An arginine on one of the target's strands sits between paired aspartates of the starting antibody. Along the same strand lie a tyrosine, a phenylalanine and another arginine, and nearby is a helix bearing leucines and charged side chains. The target is a PqqD family chaperone of lasso peptide biosynthesis from Actinomadura, possibly one domain of the protein.

Target sequence: MAQVFRLSGDIARTATEYGEVLLDERRGRYFRLSRTAAVIVGLLEDGGDVPGTARELHERYGIAEDRARADIAGLLARLRDLGLVAS

Starting antibody Fv: VH: EVQLLESGGGLVQPGGSLRLSCAVSGITVSDYDMNWVRQAPGKGLEWIGIIYDNGYTYYATWAKGRFTISRDNSKNTVYLQMNSLRAEDTAVYYCARDRHGFVPTETIDLWGQGTLVTVSS VL: DIQMTQSPSSVSASVGDRVTITCQSSPSQRVSFASWYQQKPGKAPKLLIYEDSKLQSGVPSRFSGSGSGTDFTLTISSLQPEDFATYYCGGLILPSLEYTFGGGTKVEIK

Folding the sequences together gives this model.
């Protein structure tokens, strides 16, 4: 059973005209998600795991599943580096 | 190798218009947030505005209404349209890329060589 | 309109000196992440430090960045001949979401 993906409790996700943003009220920081990152975060927050999210990206957008897995891994690593994911 | 190459600069009269181009090679321009920055001779850097990866644009308050950023994905090129030009708009104009990533942090990691615009009667 | 105050405007220093440059925004205008840029005459700026304190690839470790929020510092631990240049801080200003640069610091040989 894989760990469910969750943003840290202090992080709010909201939509704007220039994309989705993550607000970190505790640190007073703002993070914009790229188009691809916003889709992946949404799917993972909806309870998807990495293989299922990669399959969904393939089915909806034609992205090769191995490329989609690499993108998901890269995004998760970036979010952890920025302190945005719950431990 | 990624390259940003500005063009379209030159001499223009006050009140005139000019369109600058930033030809991008080595990457797909629509995957990045792209900026325009200018520098008057002997002066500091001044941010003009940005076009985000989704095409939305945002500008410094002083630039709003006179300057417009656009992008043509089929030509992999970003543009700066400048209208109602004044002597104080004389500067080198740089096209500049935000650092690629899933969560950009407004880090300008690559700059073009710049193109000179001179506004003079 | 400059929203970041960079100090000093110039510094005269010798090879081997430690050089410290500061940037400050107002308490009501926080900087999301600070970056530091180097510019030599006739050249485009070059990124040195991003995300407050991270060193850009290919930049020597004598450059370091510190600070967050409203106060930021660039330090050159031991000045080298190639470091004589003008330095700028830059960052996204909250809440306006405008990017801005400091006024620059010219580092000159003594």
């Amino acid at each position: 059973m894989a760990q469910v993906f969750r943003l840290s409790g202090d992080i709010a996700r909201t939509a704007t005209e220039y994309g989705e943003v993550l607000l970190d009220e505790r640190r007073g920081r703002y993070f914009r998600l790229s188009r691809t990152a916003a889709v992946i975060v949404g799917l993972l927050e909806d309870g998807g795991d990495v293989p299922g999210t990669a399959r969904e990206l393939h089915e909806r957008y034609g992205i090769a599943e191995d490329r989609a897995r690499a993108d998901i891994a890269g995004l998760l690593a970036r979010l952890r580096d920025l302190g945005l994911v719950a431990s | 190798e990624v390259q940003l190459l500005e063009s379209g600069g030159g001499l223009v009269q006050p009140g005139g218009s000019l369109r600058l181009s930033c030809a991008v090679s080595g990457i797909t321009v629509s995957d990045y947030d792209m900026n325009w920055v200018r520098q008057a001779p002997g002066k500091g850097l001044e941010w003009i505005g940005i076009i985000y990866d989704n095409g939305y644009t945002y500008y410094a308050t002083w630039a709003k209404g006179r300057f417009t950023i656009s992008r043509d994905n089929s030509k992999n090129t970003v543009y700066l349209q400048m209208n109602s030009l004044r002597a104080e708009d004389t500067a080198v104009y740089y096209c500049a890329r935000d650092r690629h990533g899933f969560v950009p942090t407004e880090t300008i990691d690559l700059w073009g060589q710049g193109t000179l615009v001179t506004v003079s009667s | 309109d400059i929203q970041m105050t960079q100090s000093p405007s110039s510094v005269s220093a010798s090879v081997g000196d430690r050089v410290t440059i500061t940037c400050q925004s107002s308490p009501s205008q926080r900087v999301s992440f600070a970056s530091w840029y180097q510019q030599k005459p006739g050249k485009a700026p070059k990124l040195l430090i991003y995300e407050d304190s991270k060193l850009q690839s290919g930049v020597p470790s004598r450059f370091s960045g510190s600070g967050s929020g409203t106060d930021f510092t660039l330090t050159i631990s031991s000045l080298q001949p190639e470091d004589f240049a003008t330095y700028y801080c830059g960052g996204l200003i909250l809440p306006s979401l405008e990017y801005t640069f400091g006024g620059g610091t010219k580092v000159e040989i003594k």

Nothing here is measured: all structures and effects on binding are computed predictions. The prefixes H: and L: mark the binder's heavy and light chains, and unprefixed residues belong to the target. Numbering runs sequentially along each chain, not by an antibody scheme. The incumbent is the best design so far.

## Trial 1: H:G101→P

H:G101, in CDR-H3, only grazes S34. With proline there, the binder's predicted hold on the target tightens, and the variant becomes the incumbent. The proline has no lasting contact itself, but H:H100 now rests on R78, H:T105 hydrogen-bonds to R78, and H:D53 meets S34. H:N54 loses E17 and Y18. Proline restricts the backbone, which may help position its neighbours in this version of the loop.

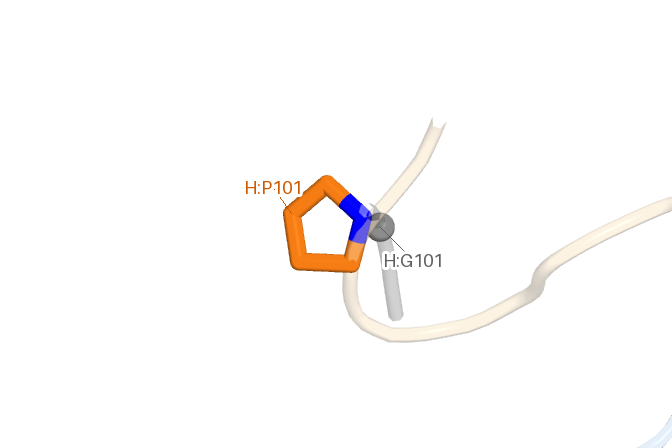
H:G101→P, with the old side chain gray and the new one orange; target residues, blue in other close-ups, are too distant to be drawn. The close-ups each come from a single predicted structure, whose polar contacts are dashed; the text goes by what most predictions agree on, which may be fewer bonds.

## Trial 2: H:H100→D + H:F102→D

H:H100 lies against R78. H:F102 pairs its backbone with S34 and lays its ring on D71, G74 and L75. The variant's modelled grip neither tightens nor loosens appreciably, so the incumbent stays. H:D100 forms a salt bridge with R78, while H:D102 keeps S34 and L75. The lost ring contacts, the lost H:T105 hydrogen bond and the approach of positive H:R99 to R78 may offset the bridge.

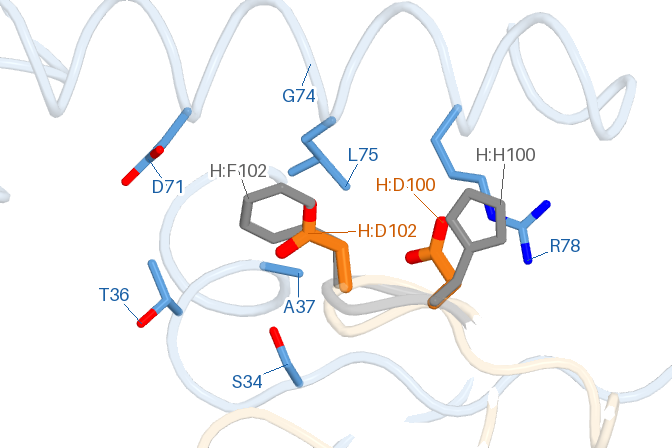
H:H100→D + H:F102→D, with S34, D71, G74, L75 and R78.

## Trial 3: H:D53→Y

H:D53, in CDR-H2, forms a salt bridge with R32, touches S34 and hydrogen-bonds to the R35 backbone. The replacement leaves a far weaker predicted binder and is dropped. Tyrosine keeps S34 and bonds to the L33 backbone instead, but it cannot balance the charge of R32, which is probably the main cost.

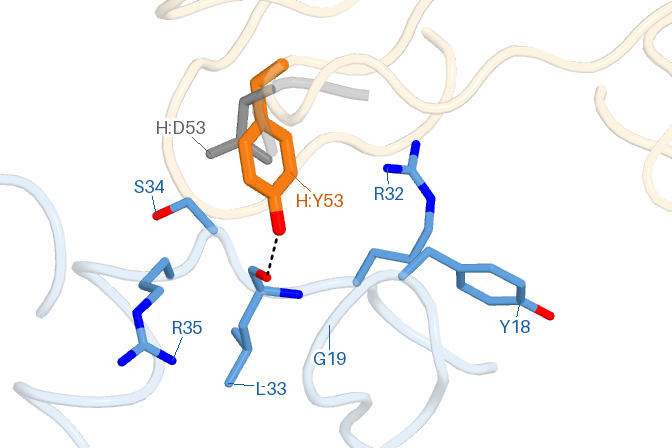
H:D53→Y, with R32, L33, S34 and R35.

## Trial 4: H:D33→E

H:D33, in CDR-H1, is the other partner of R32. The variant's computed grip is about as tight as before, and the incumbent stands. Glutamate keeps the salt bridge and also lies against R32, while H:P104 loses that contact and H:N54 regains Y18. The position seems to accept a longer acid.

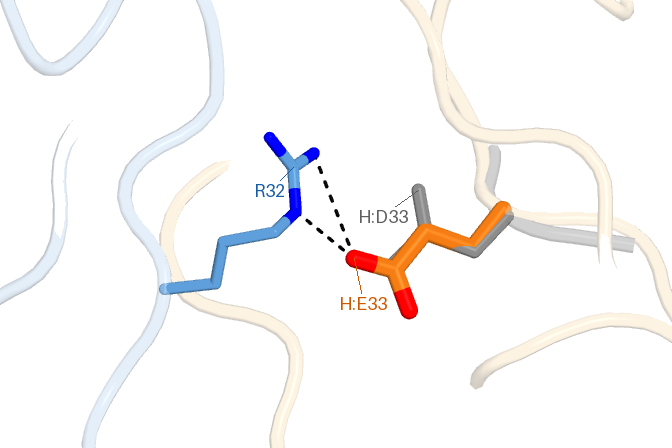
H:D33→E, with R32.

## Trial 5: H:F102→H + L:E51→D

H:F102 covers D71, G74 and L75. L:E51, in CDR-L2, bridges to R78 while sitting near the like-charged D81. Against the incumbent, predicted binding shows a large advantage to the incumbent. Histidine loses only G74, and the shorter acid keeps its bridge. These small changes do not explain the drop, and neither replacement can be singled out.

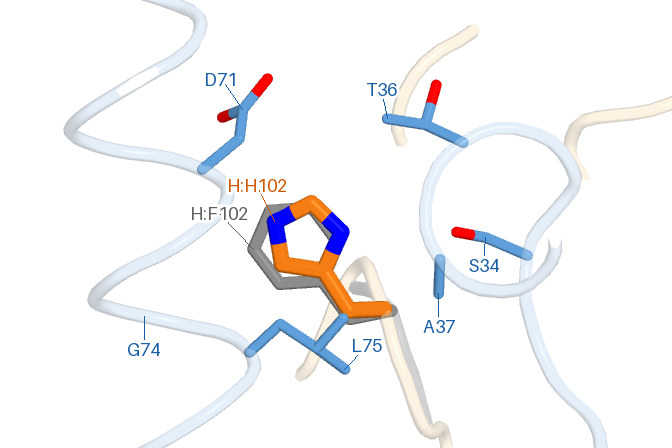
H:F102→H, with S34, D71, G74 and L75.

## Trial 6: H:D33→Y

H:D33 pairs its charge with R32. With tyrosine there, the modelled hold loosens, and the variant is set aside. The ring rests on R32 and H:Y52 gains a hydrogen bond to it, but the salt bridges from both H:33 and H:D53 disappear. Since glutamate is tolerated, negative charge is the likely requirement.

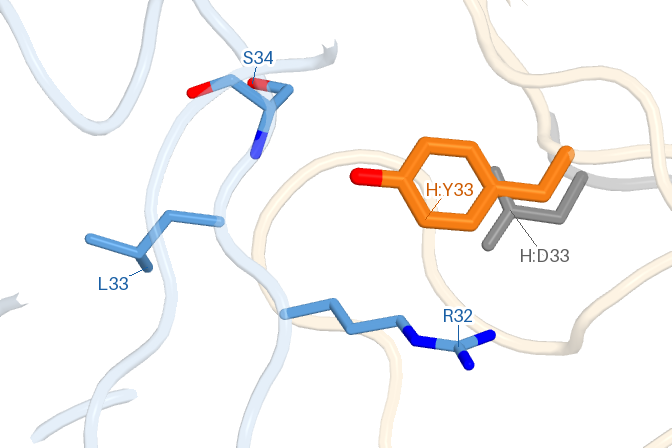
H:D33→Y, with R32, L33 and S34.

## Trial 7: H:T105→L

H:T105 touches F31 and hydrogen-bonds to R78. The variant's predicted grip loosens, so threonine stays. Leucine keeps F31, and H:N54 recovers E17 and Y18, but the bond to R78 is gone. That bond also vanishes in trial 2 without a net penalty, so leucine's greater bulk may matter too.

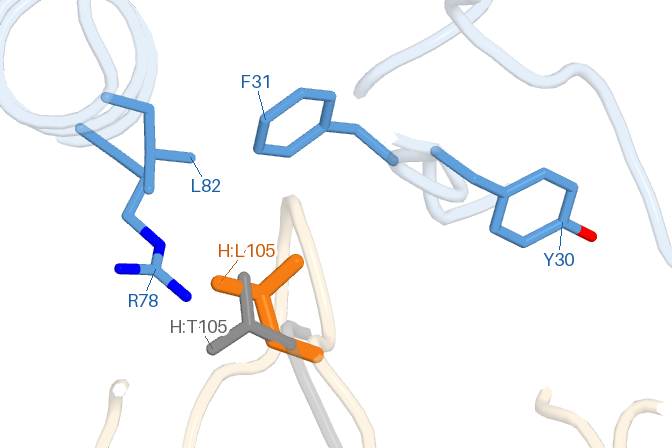
H:T105→L, with Y30, F31, R78 and L82.

## Trial 8: H:F102→D + H:P104→Q

H:F102 spans S34 and the helix around L75, and H:P104 rests on R32. The pair yields a stronger predicted binder, the new incumbent. H:D102 leaves the helix, touches A37 and adds a hydrogen bond to S34. H:Q104 makes a backbone-to-backbone hydrogen bond with R32.

Elsewhere, H:N54 regains E17 and Y18 and L:L94 reaches G28, while H:D53 loses S34 and R35 and H:H100 loses R78. Unlike proline, glutamine has a backbone NH to donate, which plausibly helps the loop pair with the strand. Neither replacement is tested alone, so the credit is joint.

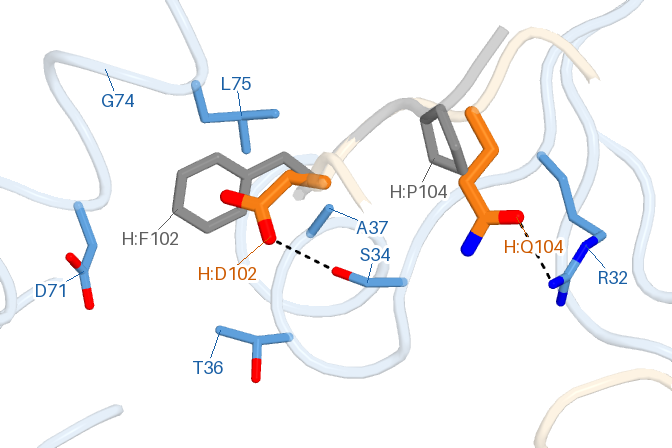
H:F102→D + H:P104→Q, with R32, S34, A37 and L75.

## Trial 9: L:L94→N

L:L94, in CDR-L3, lies across G28, R29 and Y30. The variant's expected grip is no tighter or looser to speak of, and leucine is retained. Asparagine exchanges that packing for a hydrogen bond to the G28 backbone, apparently an even trade.

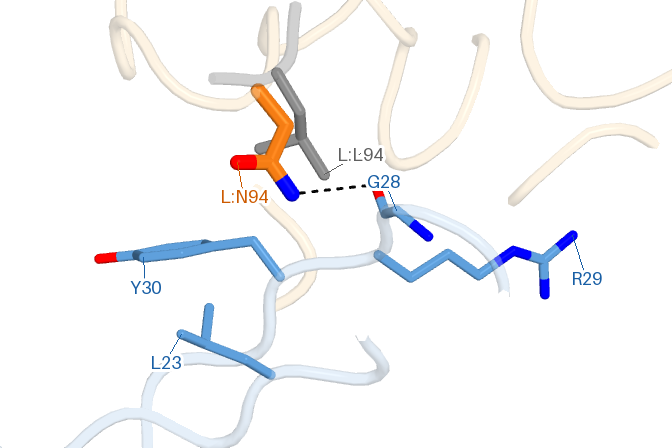
L:L94→N, with G28, R29 and Y30.

## Trial 10: H:Y52→F + L:L94→N

H:Y52 sits against Y18 and R32, and L:L94 against G28 through Y30. In predicted binding, variant and incumbent roughly tie, so nothing carries forward. Phenylalanine keeps both partners and asparagine again bonds to G28, while H:N54 slips off Y18. As L:L94→N alone is neutral, the hydroxyl of H:Y52 looks dispensable.

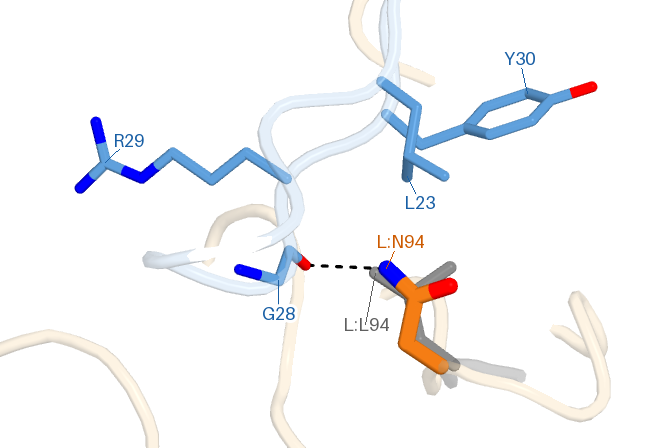
L:L94→N in the paired variant, with G28, R29 and Y30.

## Trial 11: H:P101→D + H:Q104→K

In the incumbent, H:P101 now touches R78, and H:Q104 holds R32 through both backbone bonding and packing. With these replacements the computed hold tightens, and both are carried forward. H:D101 adds a salt bridge to R78, and H:D102 settles against S34. H:K104 keeps glutamine's contacts despite bringing positive charge near R32. The new bridge is a tempting explanation, but this trial cannot separate the two replacements.

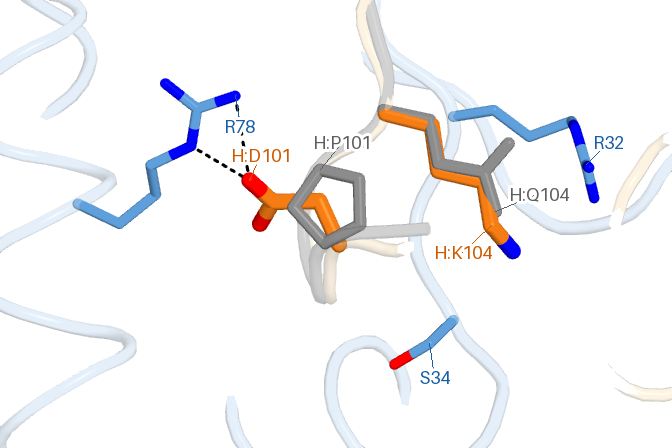
H:P101→D + H:Q104→K, with R32, S34 and R78.

## Trial 12: H:Y58→G + L:D52→S

H:Y58 has no persistent target contact, and L:D52 forms a salt bridge with R29. The modelled grip hardly changes, and the incumbent remains. Neither new residue engages the target. L:S32 loses its bond to R29, while L:R30 comes to touch G28. The bridge to R29 appears expendable, at least in this combination.

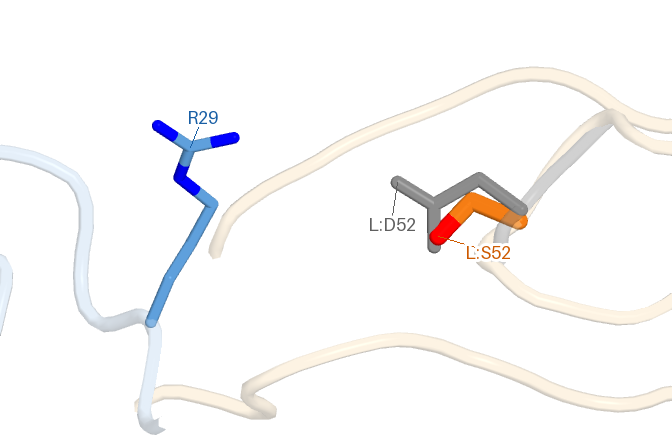
L:D52→S, with R29.

## Trial 13: H:Y52→F + H:D101→G

H:Y52 contacts Y18 and R32, and H:D101 bridges to R78. The pair leaves an about equally good binder in the prediction and is not adopted. Phenylalanine again keeps its partners. Glycine gives up R78 and merely brushes S34, while H:D102 loses its packing on S34 and H:V103 loses L79. The tie casts doubt on the H:D101 bridge as the sole source of the gain in trial 11.

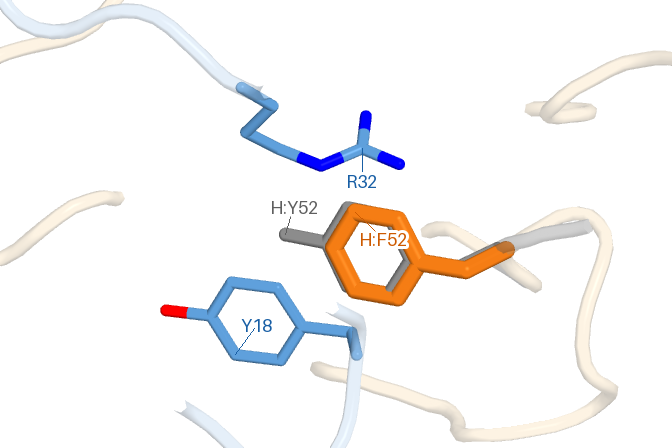
H:Y52→F, with Y18 and R32.

## Trial 14: H:Y56→R + L:L92→G

H:Y56 hydrogen-bonds to E17 and lies against both E17 and Y18. L:L92 rests on Y30. The variant's predicted grip is far looser than before, and it is discarded. Arginine forms a salt bridge with E17 but abandons Y18, glycine leaves Y30, and H:K104 picks up S34. Lost packing on the target's tyrosines probably outweighs the new bridge, though either replacement could dominate.

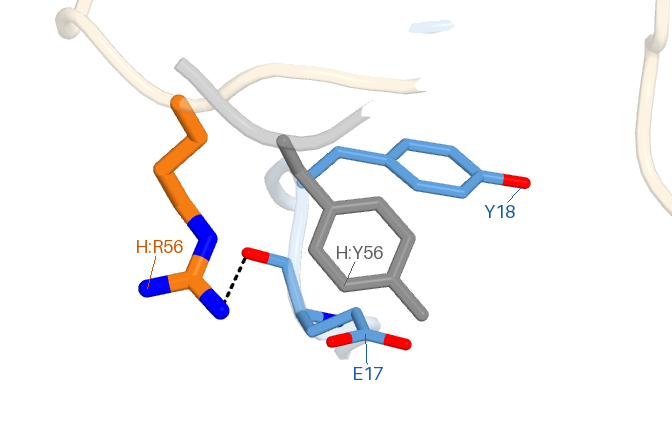
H:Y56→R, with E17 and Y18.

## Trial 15: L:F33→Q + L:E51→Y

L:F33, in CDR-L1, lies on R29 and F31, and L:E51 bridges to R78. In computed binding, the advantage goes to the incumbent. Glutamine scarcely reaches R29, while the new tyrosine covers R29, F31 and L82. H:D102 loses its packing on S34 and A37 and its extra bond to S34. The relocated ring apparently does not make up for the original ring and salt bridge together.

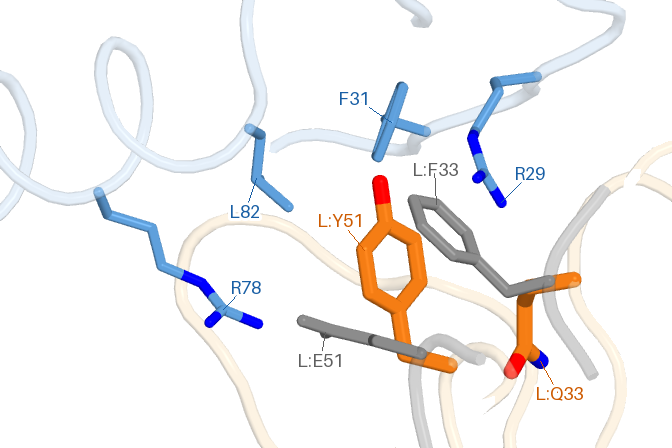
L:F33→Q + L:E51→Y, with R29, F31, R78 and L82.

## Trial 16: H:T105→D

H:T105 now contacts only F31. With aspartate there, the expected hold loosens, and threonine stays. The acid leaves F31 and only skims Y30 and R78, forming no salt bridge. Taken with leucine's result, this suggests that a small, uncharged side chain fits best beside F31.

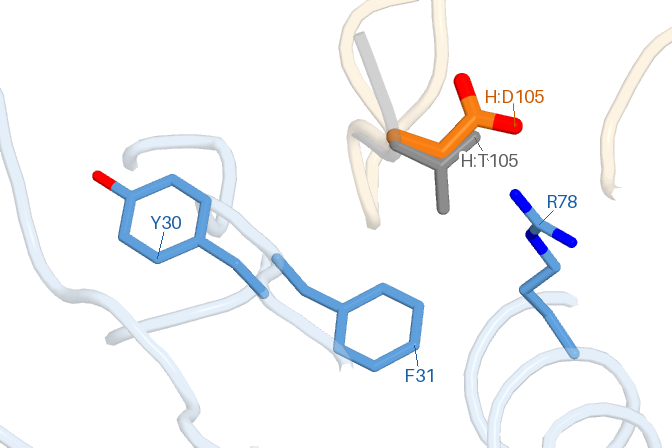
H:T105→D, with Y30, F31 and R78.

## Trial 17: L:S32→Q

L:S32 hydrogen-bonds to R29 through its own backbone, and also bonds to the backbone of Y30. The variant's predicted grip loosens sharply, so the incumbent stays. Glutamine keeps the Y30 bond and packs against that residue, but both its R29 bond and the L:D52 salt bridge are lost. Trial 12 loses the same R29 interactions without evident harm, so they alone do not explain the drop; the longer side chain may crowd the strand.

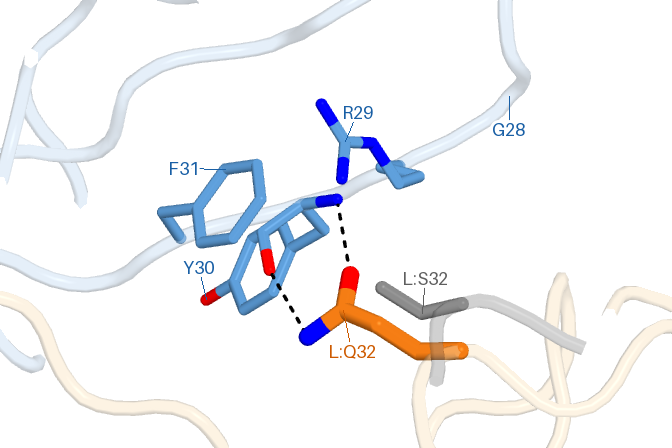
L:S32→Q, with G28, R29, Y30 and F31.

## The resulting design

The best design overall comes from trial 11. Relative to the start it carries H:G101→D + H:F102→D + H:P104→K, all in CDR-H3. It is predicted to bind far better than the start, with a confidently modelled interface.

Final sequence: VH: EVQLLESGGGLVQPGGSLRLSCAVSGITVSDYDMNWVRQAPGKGLEWIGIIYDNGYTYYATWAKGRFTISRDNSKNTVYLQMNSLRAEDTAVYYCARDRHDDVKTETIDLWGQGTLVTVSS VL: DIQMTQSPSSVSASVGDRVTITCQSSPSQRVSFASWYQQKPGKAPKLLIYEDSKLQSGVPSRFSGSGSGTDFTLTISSLQPEDFATYYCGGLILPSLEYTFGGGTKVEIK

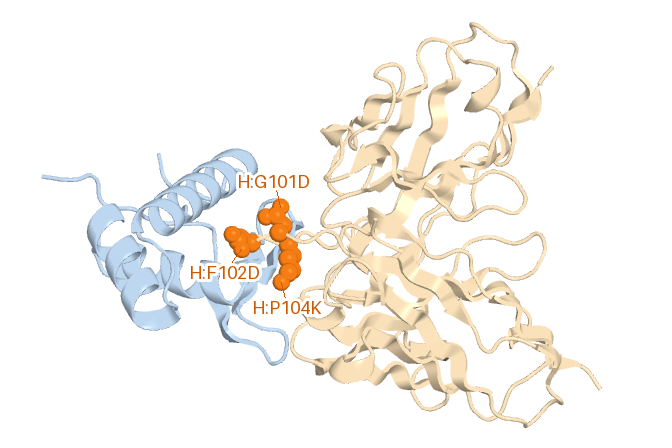
The final complex, with the target pale blue, the binder pale orange, and side chains that differ from the start as orange spheres.

## What the predictions favor

The predictions favor acids at H:33 and H:53 around R32, with either aspartate or glutamate at H:33. An aromatic ring at H:52 completes that site, with or without its hydroxyl.

In CDR-H3, they favor backbone pairing with S34 and R32, achieved with aspartate at H:102 and glutamine or lysine at H:104. H:V103, never varied, sits among F31, L33, L79 and L82 and bonds to R78. H:105 is best left as threonine, and L:32 as a small serine. Evidence from paired replacements supports keeping H:Y56 on Y18, L:L92 on Y30, L:F33 on F31 and L:E51 opposite R78. H:101, L:52 and L:94 appear more forgiving.

The changes to avoid are tyrosine in place of either acid at R32, leucine or aspartate at H:105, glutamine at L:32, and the combination H:F102→H + L:E51→D. An added salt bridge does not reliably improve predicted binding, particularly when packing is lost alongside it.